Self-Test: Mutations in an Antibody Fv Against Aspartate Dehydrogenase

Target, aspartate dehydrogenase from Clostridia (possibly one domain of it): MAFFKKVPAVSYDPATQEPAVRRSICTGEMTVGFIDRRTGQFHDLRRVDGPKELEEFRKSVGGAEIKTIY

Starting binder, an antibody Fv with heavy chain (H:) and light chain (L:), each numbered sequentially: VH: EVQLQQSGPELVKPGASVKISCKTSGYTSTNYDMYWVKQSLGKSLEWIGGNDTGTNRITYKQFFKGKATLTVDKSSSTAYMELRSLTSEDSAVYYCARVEKYDEDIREFWGQGTSVTVSS VL: DIVMTQSQKFMSTSVGDRVSVTCKSSQNVEDGVAWYQQKPGQSPKALIYSASTRFSGVPDHFTGSGSGTDFTLTISNVQSADLAEYFCQQASWGQVTFGGGTKLEIK

Structure prediction before any mutation:
């Protein structure tokens, strides 16, 4: 049996949640999370401190497009 | 409209501390960043650090860790920067700046500056 | 640290001219660049963010351009009120760095 491993996968519902990154205008600090598709509210998951950590988030959501918001 | 009013000039001796205030008046967002900038005479701007008031996260430029302490009092809409162990190299004009995202609009406001002079 | 270099410290121009202030970053900052104006005796004023987006109330004769490492502030139809020092600033990954400034003199 083959293991399908994508570590760390984040459980989310694509029908109601959109993966996104918020970038601070002031500092360029980035926080990854999800936009609630119904309300438009951003719900943060964690800060990312470099391109590698951002790519880890992208992989954790299955390579879905990541919307940048401010 | 929105204005940032900083406390007045400081003339102090080496080794002292100062605490600069930055009060926001006018209509403001509940989520904003405050940051502080140093400008020595005839020199460029140096970012000291910032305070994200939504998360209470404080970030400092490494050079200013241990020199500067940033705080915010949300009830009075006032941000503070304390500078400790002052030397003549700390003599500068210090600015506060406030960045707000209000709906789809990004706004940035600057205080008038606070002159700090450190003399023996 | 990311270094922002404004190679021209001083520029002189005439009313009605077009002038371009340049800024280079030591590494890729994507569009995370802002431009500031500081008139003599005044605090800085924000002009541009995200490389090319004007802040509200900023005259449209200020135009920002560039991405990655090379950035330009263009001032079209220069006016005497544009006498100021202009700074670029990068903000990436929680770090903020200003350029050394470019003083614009109007003949």

The structures and the effects on binding described here are all computed: they are reasonable guesses from a structure prediction model, and nothing has been measured.

Trial 1. The first parent, meaning the best design so far, is the starting binder. H:G54 sits in CDR-H2 and has no steady contact with the target. Does H:G54H favour binding or disfavour it? Neither, it seems: predicted binding is about the same, and the parent stays. H:H54 comes only marginally near the target's R22, F42 and D44. A side chain that finds no firm partner probably has little to add.

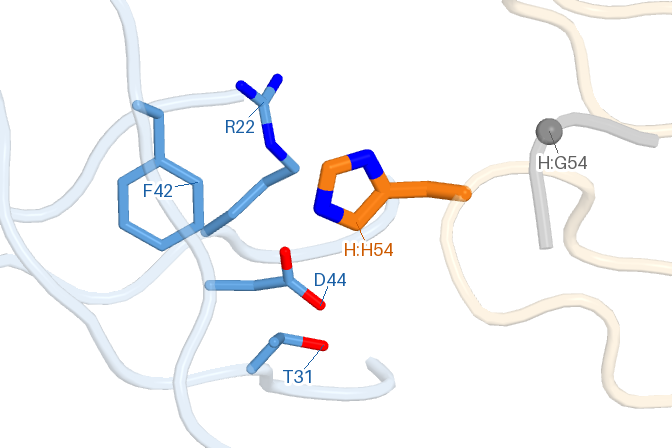
Close-up of H:G54H, with the old side chain in gray, the new one in orange and the target's R22, T31, F42 and D44 in blue. Only one of the repeated predictions is pictured each time, with dashes for its possible hydrogen bonds; some don't hold up in repeat predictions, and the text doesn't count them.

Trial 2. Three mutations arrive together: H:D52N in CDR-H2, and L:G94S and L:V96S in CDR-L3. In the parent, H:D52 forms a salt bridge with the target's R22, L:G94 shares a backbone-to-backbone hydrogen bond with T27, and L:V96 packs against T27. Hypothetically, would the set make this binder worse at binding the target or better? Better, by prediction, and the triple mutant becomes the parent. H:N52 keeps only a loose approach to R22. L:S94 now bonds through its backbone to G28 and D49 and rests on D49, while L:S96 still packs on T27. The pose shifts too: H:N31 gains a hydrogen bond to the backbone of Y70, and H:Y35 and H:W47 gain packing on T27, while H:D33 leaves C26 and H:R57 loses its salt bridge with E29. The new contacts may repay the lost salt bridges, but no single mutation can take the credit.

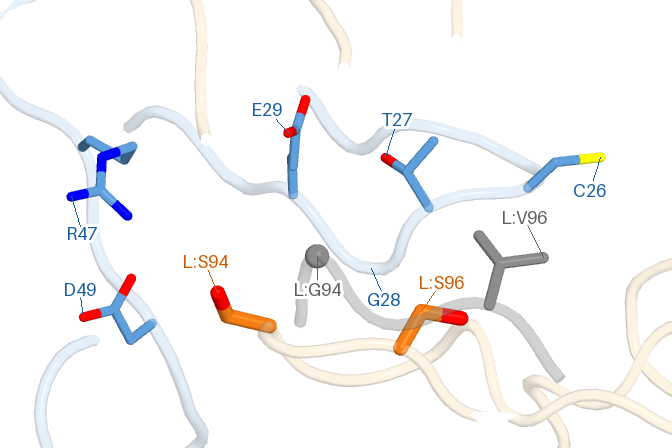
Close-up of L:G94S and L:V96S with the target's C26, T27, G28, E29, R47 and D49.

Trial 3. H:Y35, in CDR-H1, packs on the target's C26 and T27. Say whether H:Y35W hurts or helps the binder's binding to the target. It hurts, according to the model, and the parent is kept. The prediction does not settle on a trustworthy placement for the mutant, so its new contacts cannot be read. Tryptophan is larger than tyrosine, and the space here may not admit it.

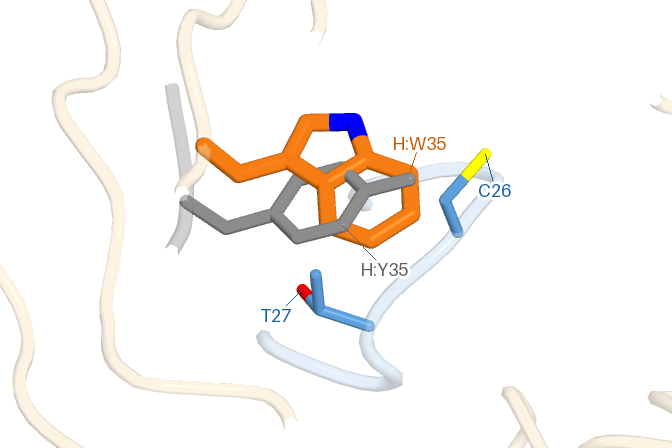
Close-up of H:Y35W with the target's C26 and T27.

Trial 4. H:D33, also in CDR-H1, hydrogen-bonds to the target's S24 and packs against it. Is binding to the target preserved, improved, or reduced following H:D33N? Reduced, the model predicts, so the parent stands. Again the mutant's pose is too uncertain to describe. Asparagine is close to aspartate in size but carries no charge, so the lost negative charge is a plausible cause on a target surface that also holds R22 and R23.

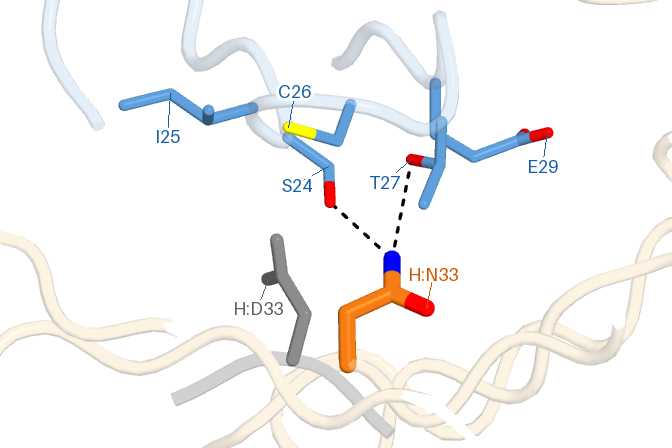
Close-up of H:D33N with the target's S24, I25, C26, T27 and E29.

Trial 5. L:F55, in CDR-L2, packs on the target's C26. Is binding gained or reduced with L:F55I? Reduced, in the prediction, and the parent does not change. No reliable pose is available to show what L:I55 does. Isoleucine is still hydrophobic but smaller and not aromatic, so it may cover the cysteine less well.

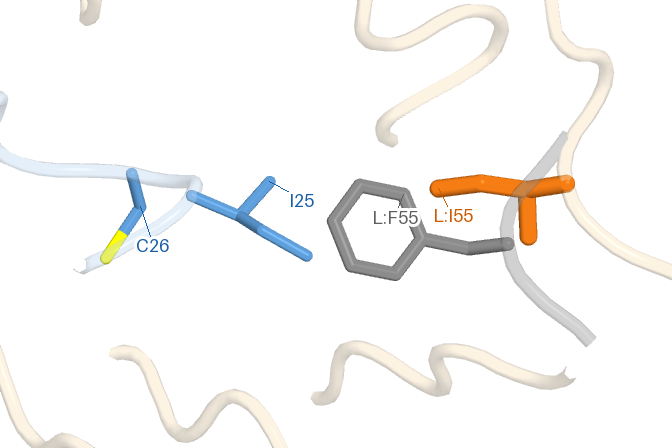
Close-up of L:F55I with the target's I25 and C26.

Trial 6. L:S92, in CDR-L3, makes a hydrogen bond to the target's R23 through its own backbone. Does L:S92A favour binding or disfavour it? Neither, it seems; the predicted binding is about equal, and the parent remains. L:A92 keeps the same backbone bond. Elsewhere, H:N31 loses its bond to the backbone of Y70 and H:V99 loses its packing on C26. Since the bond to R23 never used the serine side chain, trimming that side chain probably costs little.

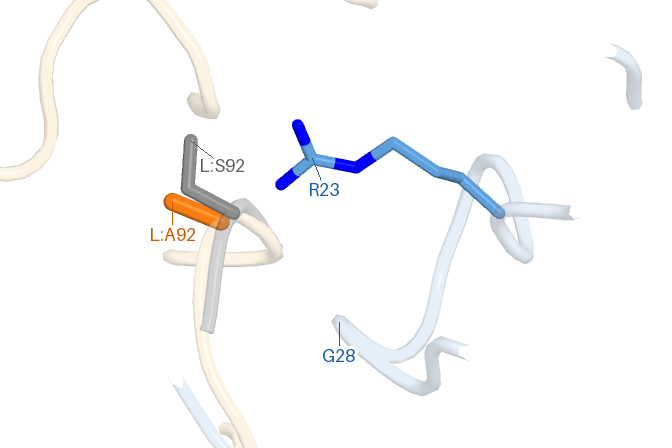
Close-up of L:S92A with the target's R23 and G28.

Trial 7. Another set of three: H:N31S in CDR-H1, H:G50E in CDR-H2 and L:S94D in CDR-L3. In the parent, the H:N31 side chain hydrogen-bonds to the backbone of the target's Y70, H:G50 has no steady contact, and L:S94 bonds through its backbone to G28 and D49 and packs on D49. Hypothetically, would these mutations make the binder worse at binding the target or better? Far worse, by prediction, and the parent survives. The pose is not reliable enough to give new contacts. The set adds two negative charges, one of them at a position that touched D49, so repulsion may contribute, but the three effects cannot be separated.

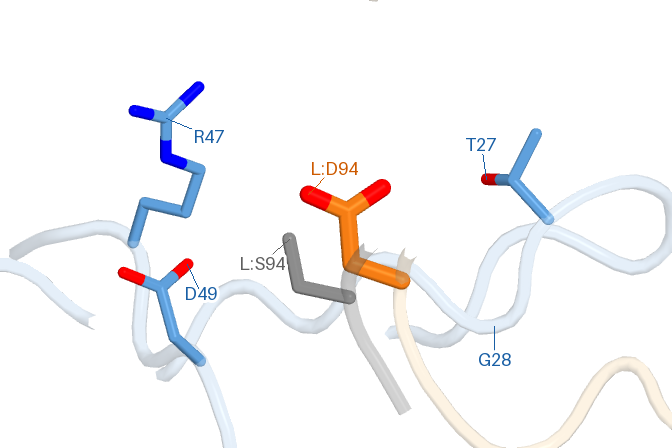
Close-up of L:S94D with the target's T27, G28, R47 and D49.

Trial 8. Now H:D33T in CDR-H1, H:I106F in CDR-H3 and L:S92H in CDR-L3 are made together. In the parent, H:D33 hydrogen-bonds to the target's S24 and packs on it, H:I106 packs on I25, and L:S92 holds R23 through its backbone. Say whether the trio hurts or helps the binder's binding to the target. It hurts, the model suggests, and the parent is retained. With no dependable pose, the contacts explain nothing directly. H:D33T removes the same negative charge as H:D33N did, which may be part of the loss, but the other two mutations could share the blame.

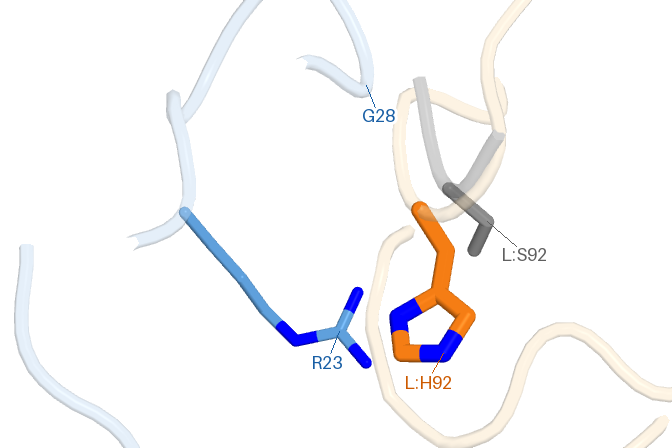
Close-up of L:S92H with the target's R23 and G28.

Trial 9. Three heavy-chain mutations come at once: H:Y35G in CDR-H1, and H:G50I and H:R57L in CDR-H2. In the parent, H:Y35 packs on the target's C26 and T27, H:G50 touches nothing steadily, and H:R57 forms a salt bridge with D44. Is binding to the target preserved, improved, or reduced following this set? Greatly reduced, in the prediction; the parent is unchanged. The mutant's placement is once more unclear. The set gives up an aromatic ring and a positive charge that both had partners, a likely but unproven cause, and the trial cannot say which change matters most.

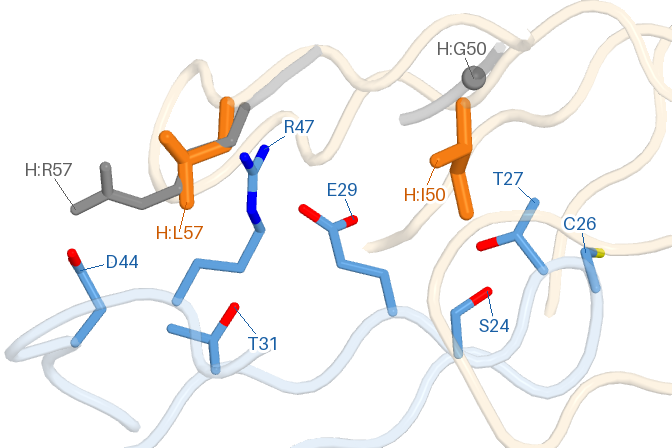
Close-up of H:R57L and H:G50I with the target's S24, C26, T27, E29, T31, D44 and R47.

Trial 10. L:S94 in CDR-L3 bonds through its backbone to the target's G28 and D49 and packs on D49. Is binding gained or reduced with L:S94Y? Reduced, as modelled, and the parent holds. The model gives no pose firm enough to interpret. Tyrosine is much bulkier than serine, and a position working mainly through its backbone may have no room for it.

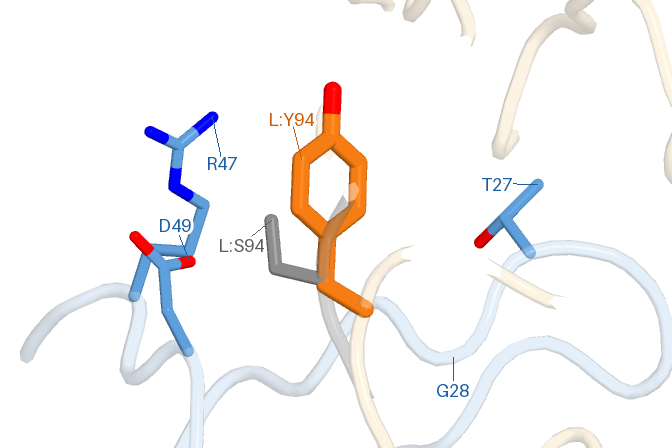
Close-up of L:S94Y with the target's T27, G28, R47 and D49.

Trial 11. The mutation from trial 1 returns, now on a parent carrying H:N52, L:S94 and L:S96. Here H:G54 only grazes the target's R22. Does H:G54H favour binding or disfavour it? This time it favours it, with a large predicted gain, and the mutant becomes the parent. H:H54 hydrogen-bonds to R22 and packs on it. The pose shifts: H:D33 now packs on C26, the H:W47 side chain bonds to the backbone of C26, and H:N52 packs on S24. In exchange, H:N31 loses its bond to the backbone of Y70, H:D33 its bond to S24, and H:Y35 its packing on T27. Histidine's ring is both polar and flat, which probably suits an arginine. The same mutation did nothing in trial 1, where it lacked this firm contact, so its value depends on the surrounding design.

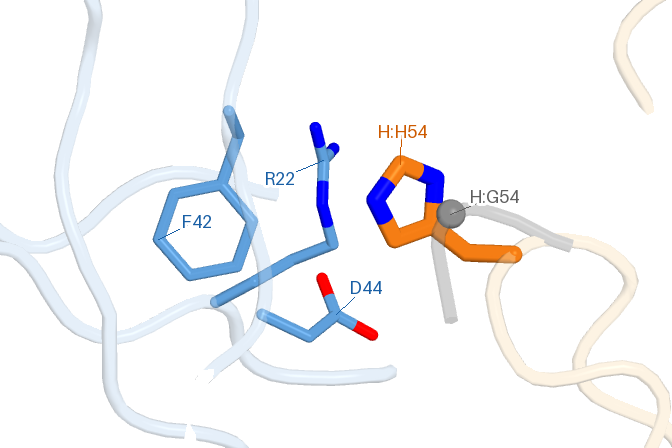
Close-up of H:G54H on the newer parent, with the target's R22, F42 and D44.

Trial 12. In this parent, L:S94 shares a backbone-to-backbone hydrogen bond with the target's G28. Hypothetically, would L:S94L make this binder worse at binding the target or better? Much worse, by prediction, so the parent stays. L:L94 packs on G28 and E29, but the backbone bond is gone. H:D33 returns to S24 and leaves C26, L:A91 gains packing on C26, L:S92 gains a backbone bond to R23, and H:N52 and H:T55 lose their packing on S24 and E29. A bulky, greasy side chain is probably a poor exchange for that backbone bond.

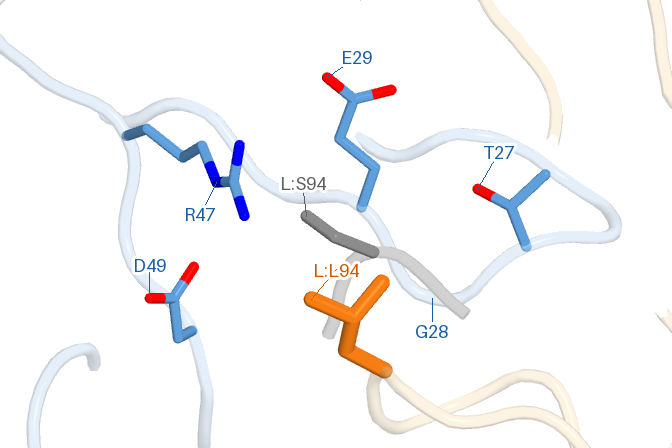
Close-up of L:S94L with the target's T27, G28, E29, R47 and D49.

Trial 13. L:E30, in CDR-L1, lies only loosely near the target's R23 and L54. Say whether L:E30K hurts or helps the binder's binding to the target. It hurts, the model predicts, and the parent is kept. L:K30 sits just as loosely near the same two residues, but H:N52 loses its packing on S24 and H:H54 its hydrogen bond to R22. Placing a positive charge near R23 likely brings repulsion.

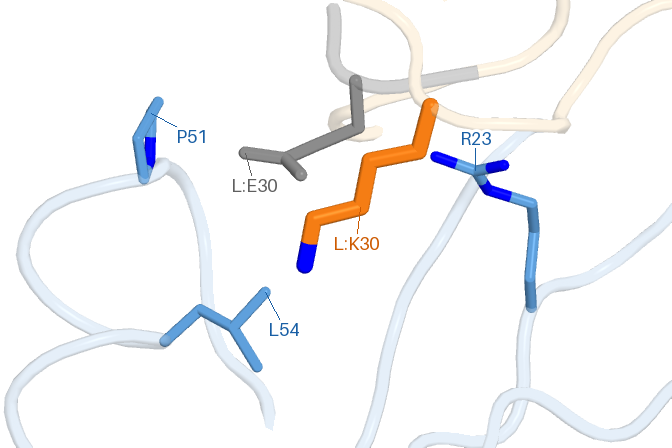
Close-up of L:E30K with the target's R23, P51 and L54.

Trial 14. H:H54 hydrogen-bonds to the target's R22 and packs on it. Is binding to the target preserved, improved, or reduced following H:H54W? Reduced, and by a large predicted margin; the parent stands. Yet H:W54 packs on R22, R23, S24, E29, M30 and T31. The pose shifts, adding bonds from H:N31 to R22 and H:D33 to S24 and a salt bridge from L:E30 to R23, while H:D33 and H:W47 lose their contacts with C26 and H:N52 leaves S24. The larger ring may force the binder out of a better overall fit. Touching more residues does not ensure better predicted binding.

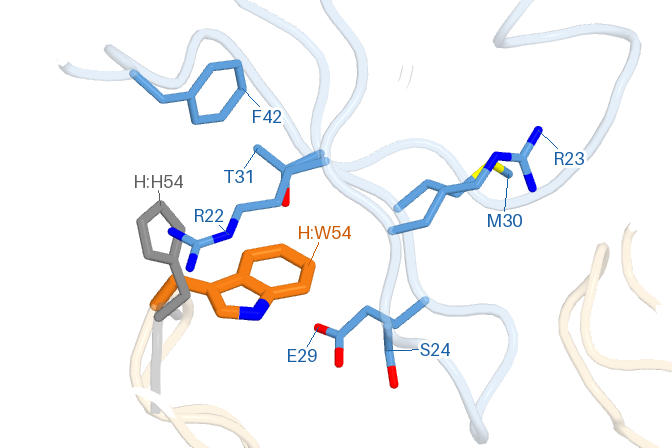
Close-up of H:H54W with the target's R22, R23, S24, E29, M30, T31 and F42.

Trial 15. L:A91, in CDR-L3, makes a backbone hydrogen bond to the target's R23. Is binding gained or reduced with L:A91H? Reduced, according to the prediction, and the parent remains. L:H91 packs on I25 and Y70 but loses the bond to R23. H:D33 gains a bond to S24 and L:E30 a salt bridge with R23, while H:N52 leaves S24, H:V99 leaves I25, and L:V29 drops its backbone bond to R23. The larger side chain probably disturbs a spot that suits a small one.

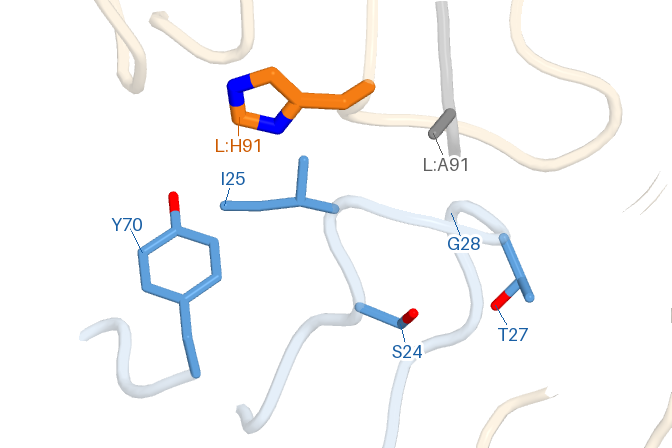
Close-up of L:A91H with the target's S24, I25, T27, G28 and Y70.

Trial 16. L:E30 is tested again, still loosely placed near the target's R23 and L54. Does L:E30H favour binding or disfavour it? It disfavours it strongly, in the model's estimate, and the parent is unchanged. L:H30 occupies much the same place, and the backbone bond of L:S94 moves from G28 to T27. Losing a negative charge near R23 may matter, as it may with lysine. The contacts do not explain why histidine fares worse than lysine.

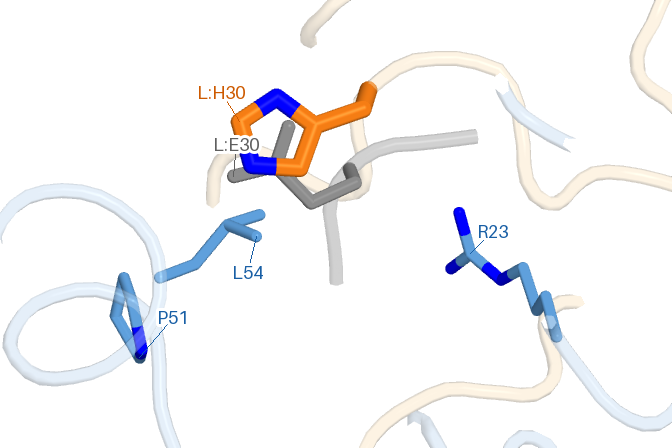
Close-up of L:E30H with the target's R23, P51 and L54.

Trial 17. L:S94 still holds the target's G28 through a backbone-to-backbone hydrogen bond. Hypothetically, would L:S94G, which restores the starting residue, make this binder worse at binding the target or better? Better, by prediction, and the mutant becomes the parent. L:G94 keeps the bond to G28, and H:N52 gains packing on E29. Because the bond needs no side chain, glycine can probably keep it while taking up less space.

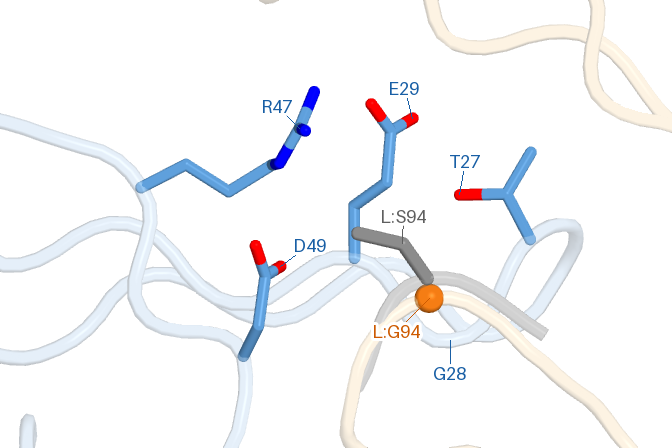
Close-up of L:S94G with the target's T27, G28, E29, R47 and D49.

The last parent is the overall best, predicted to bind far better than the starting design, from which it differs by H:D52N, H:G54H and L:V96S: VH: EVQLQQSGPELVKPGASVKISCKTSGYTSTNYDMYWVKQSLGKSLEWIGGNNTHTNRITYKQFFKGKATLTVDKSSSTAYMELRSLTSEDSAVYYCARVEKYDEDIREFWGQGTSVTVSS VL: DIVMTQSQKFMSTSVGDRVSVTCKSSQNVEDGVAWYQQKPGQSPKALIYSASTRFSGVPDHFTGSGSGTDFTLTISNVQSADLAEYFCQQASWGQSTFGGGTKLEIK

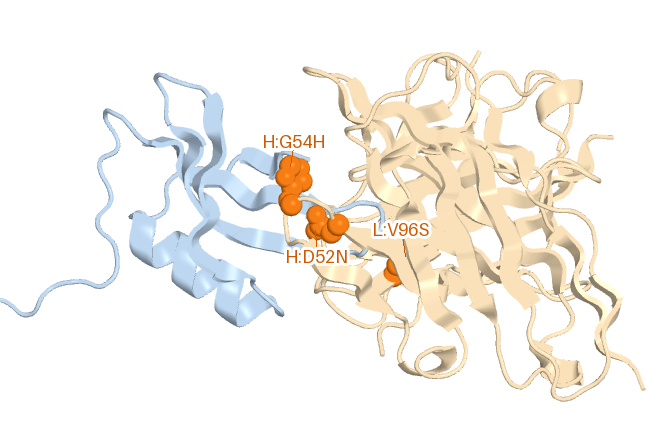
The whole final complex, with the target in pale blue, the binder in pale orange and the side chains that differ from the start as orange spheres.

What does this target want from a binder? On the heavy chain, the predictions favour a histidine at H:54 to meet R22, provided the surrounding design lets it make contact; tryptophan there is predicted to be much worse. They favour aspartate at H:33, beside S24 and C26, and tyrosine at H:35, against C26. In the final model, H:N52 and H:T55 hydrogen-bond to E29 and H:R57 forms a salt bridge with it, so polar or positive side chains suit that spot. The benefit of H:N52 itself is unproven, since it arrived with two other mutations. Hydrophobic H:V99 and H:I106 cover I25, and H:K101 bonds to the backbone of Y70.

On the light chain, L:W93 fills a patch formed by M30, V48, D49, G50, P51 and L54; no trial changes it, so its importance is inferred from contacts alone. The predictions favour a small residue at L:91, glycine at L:94, glutamate at L:30 near R23, and phenylalanine rather than isoleucine at L:55. L:92 tolerates alanine, since its side chain appears dispensable.

What should be avoided? The predictions speak against bulk at L:91 and L:94, against replacing the acid at L:30 with lysine or histidine, and against removing the charge at H:33. Extra acid at H:50 and L:94 looks risky, though those two changes were only tried together, alongside a third.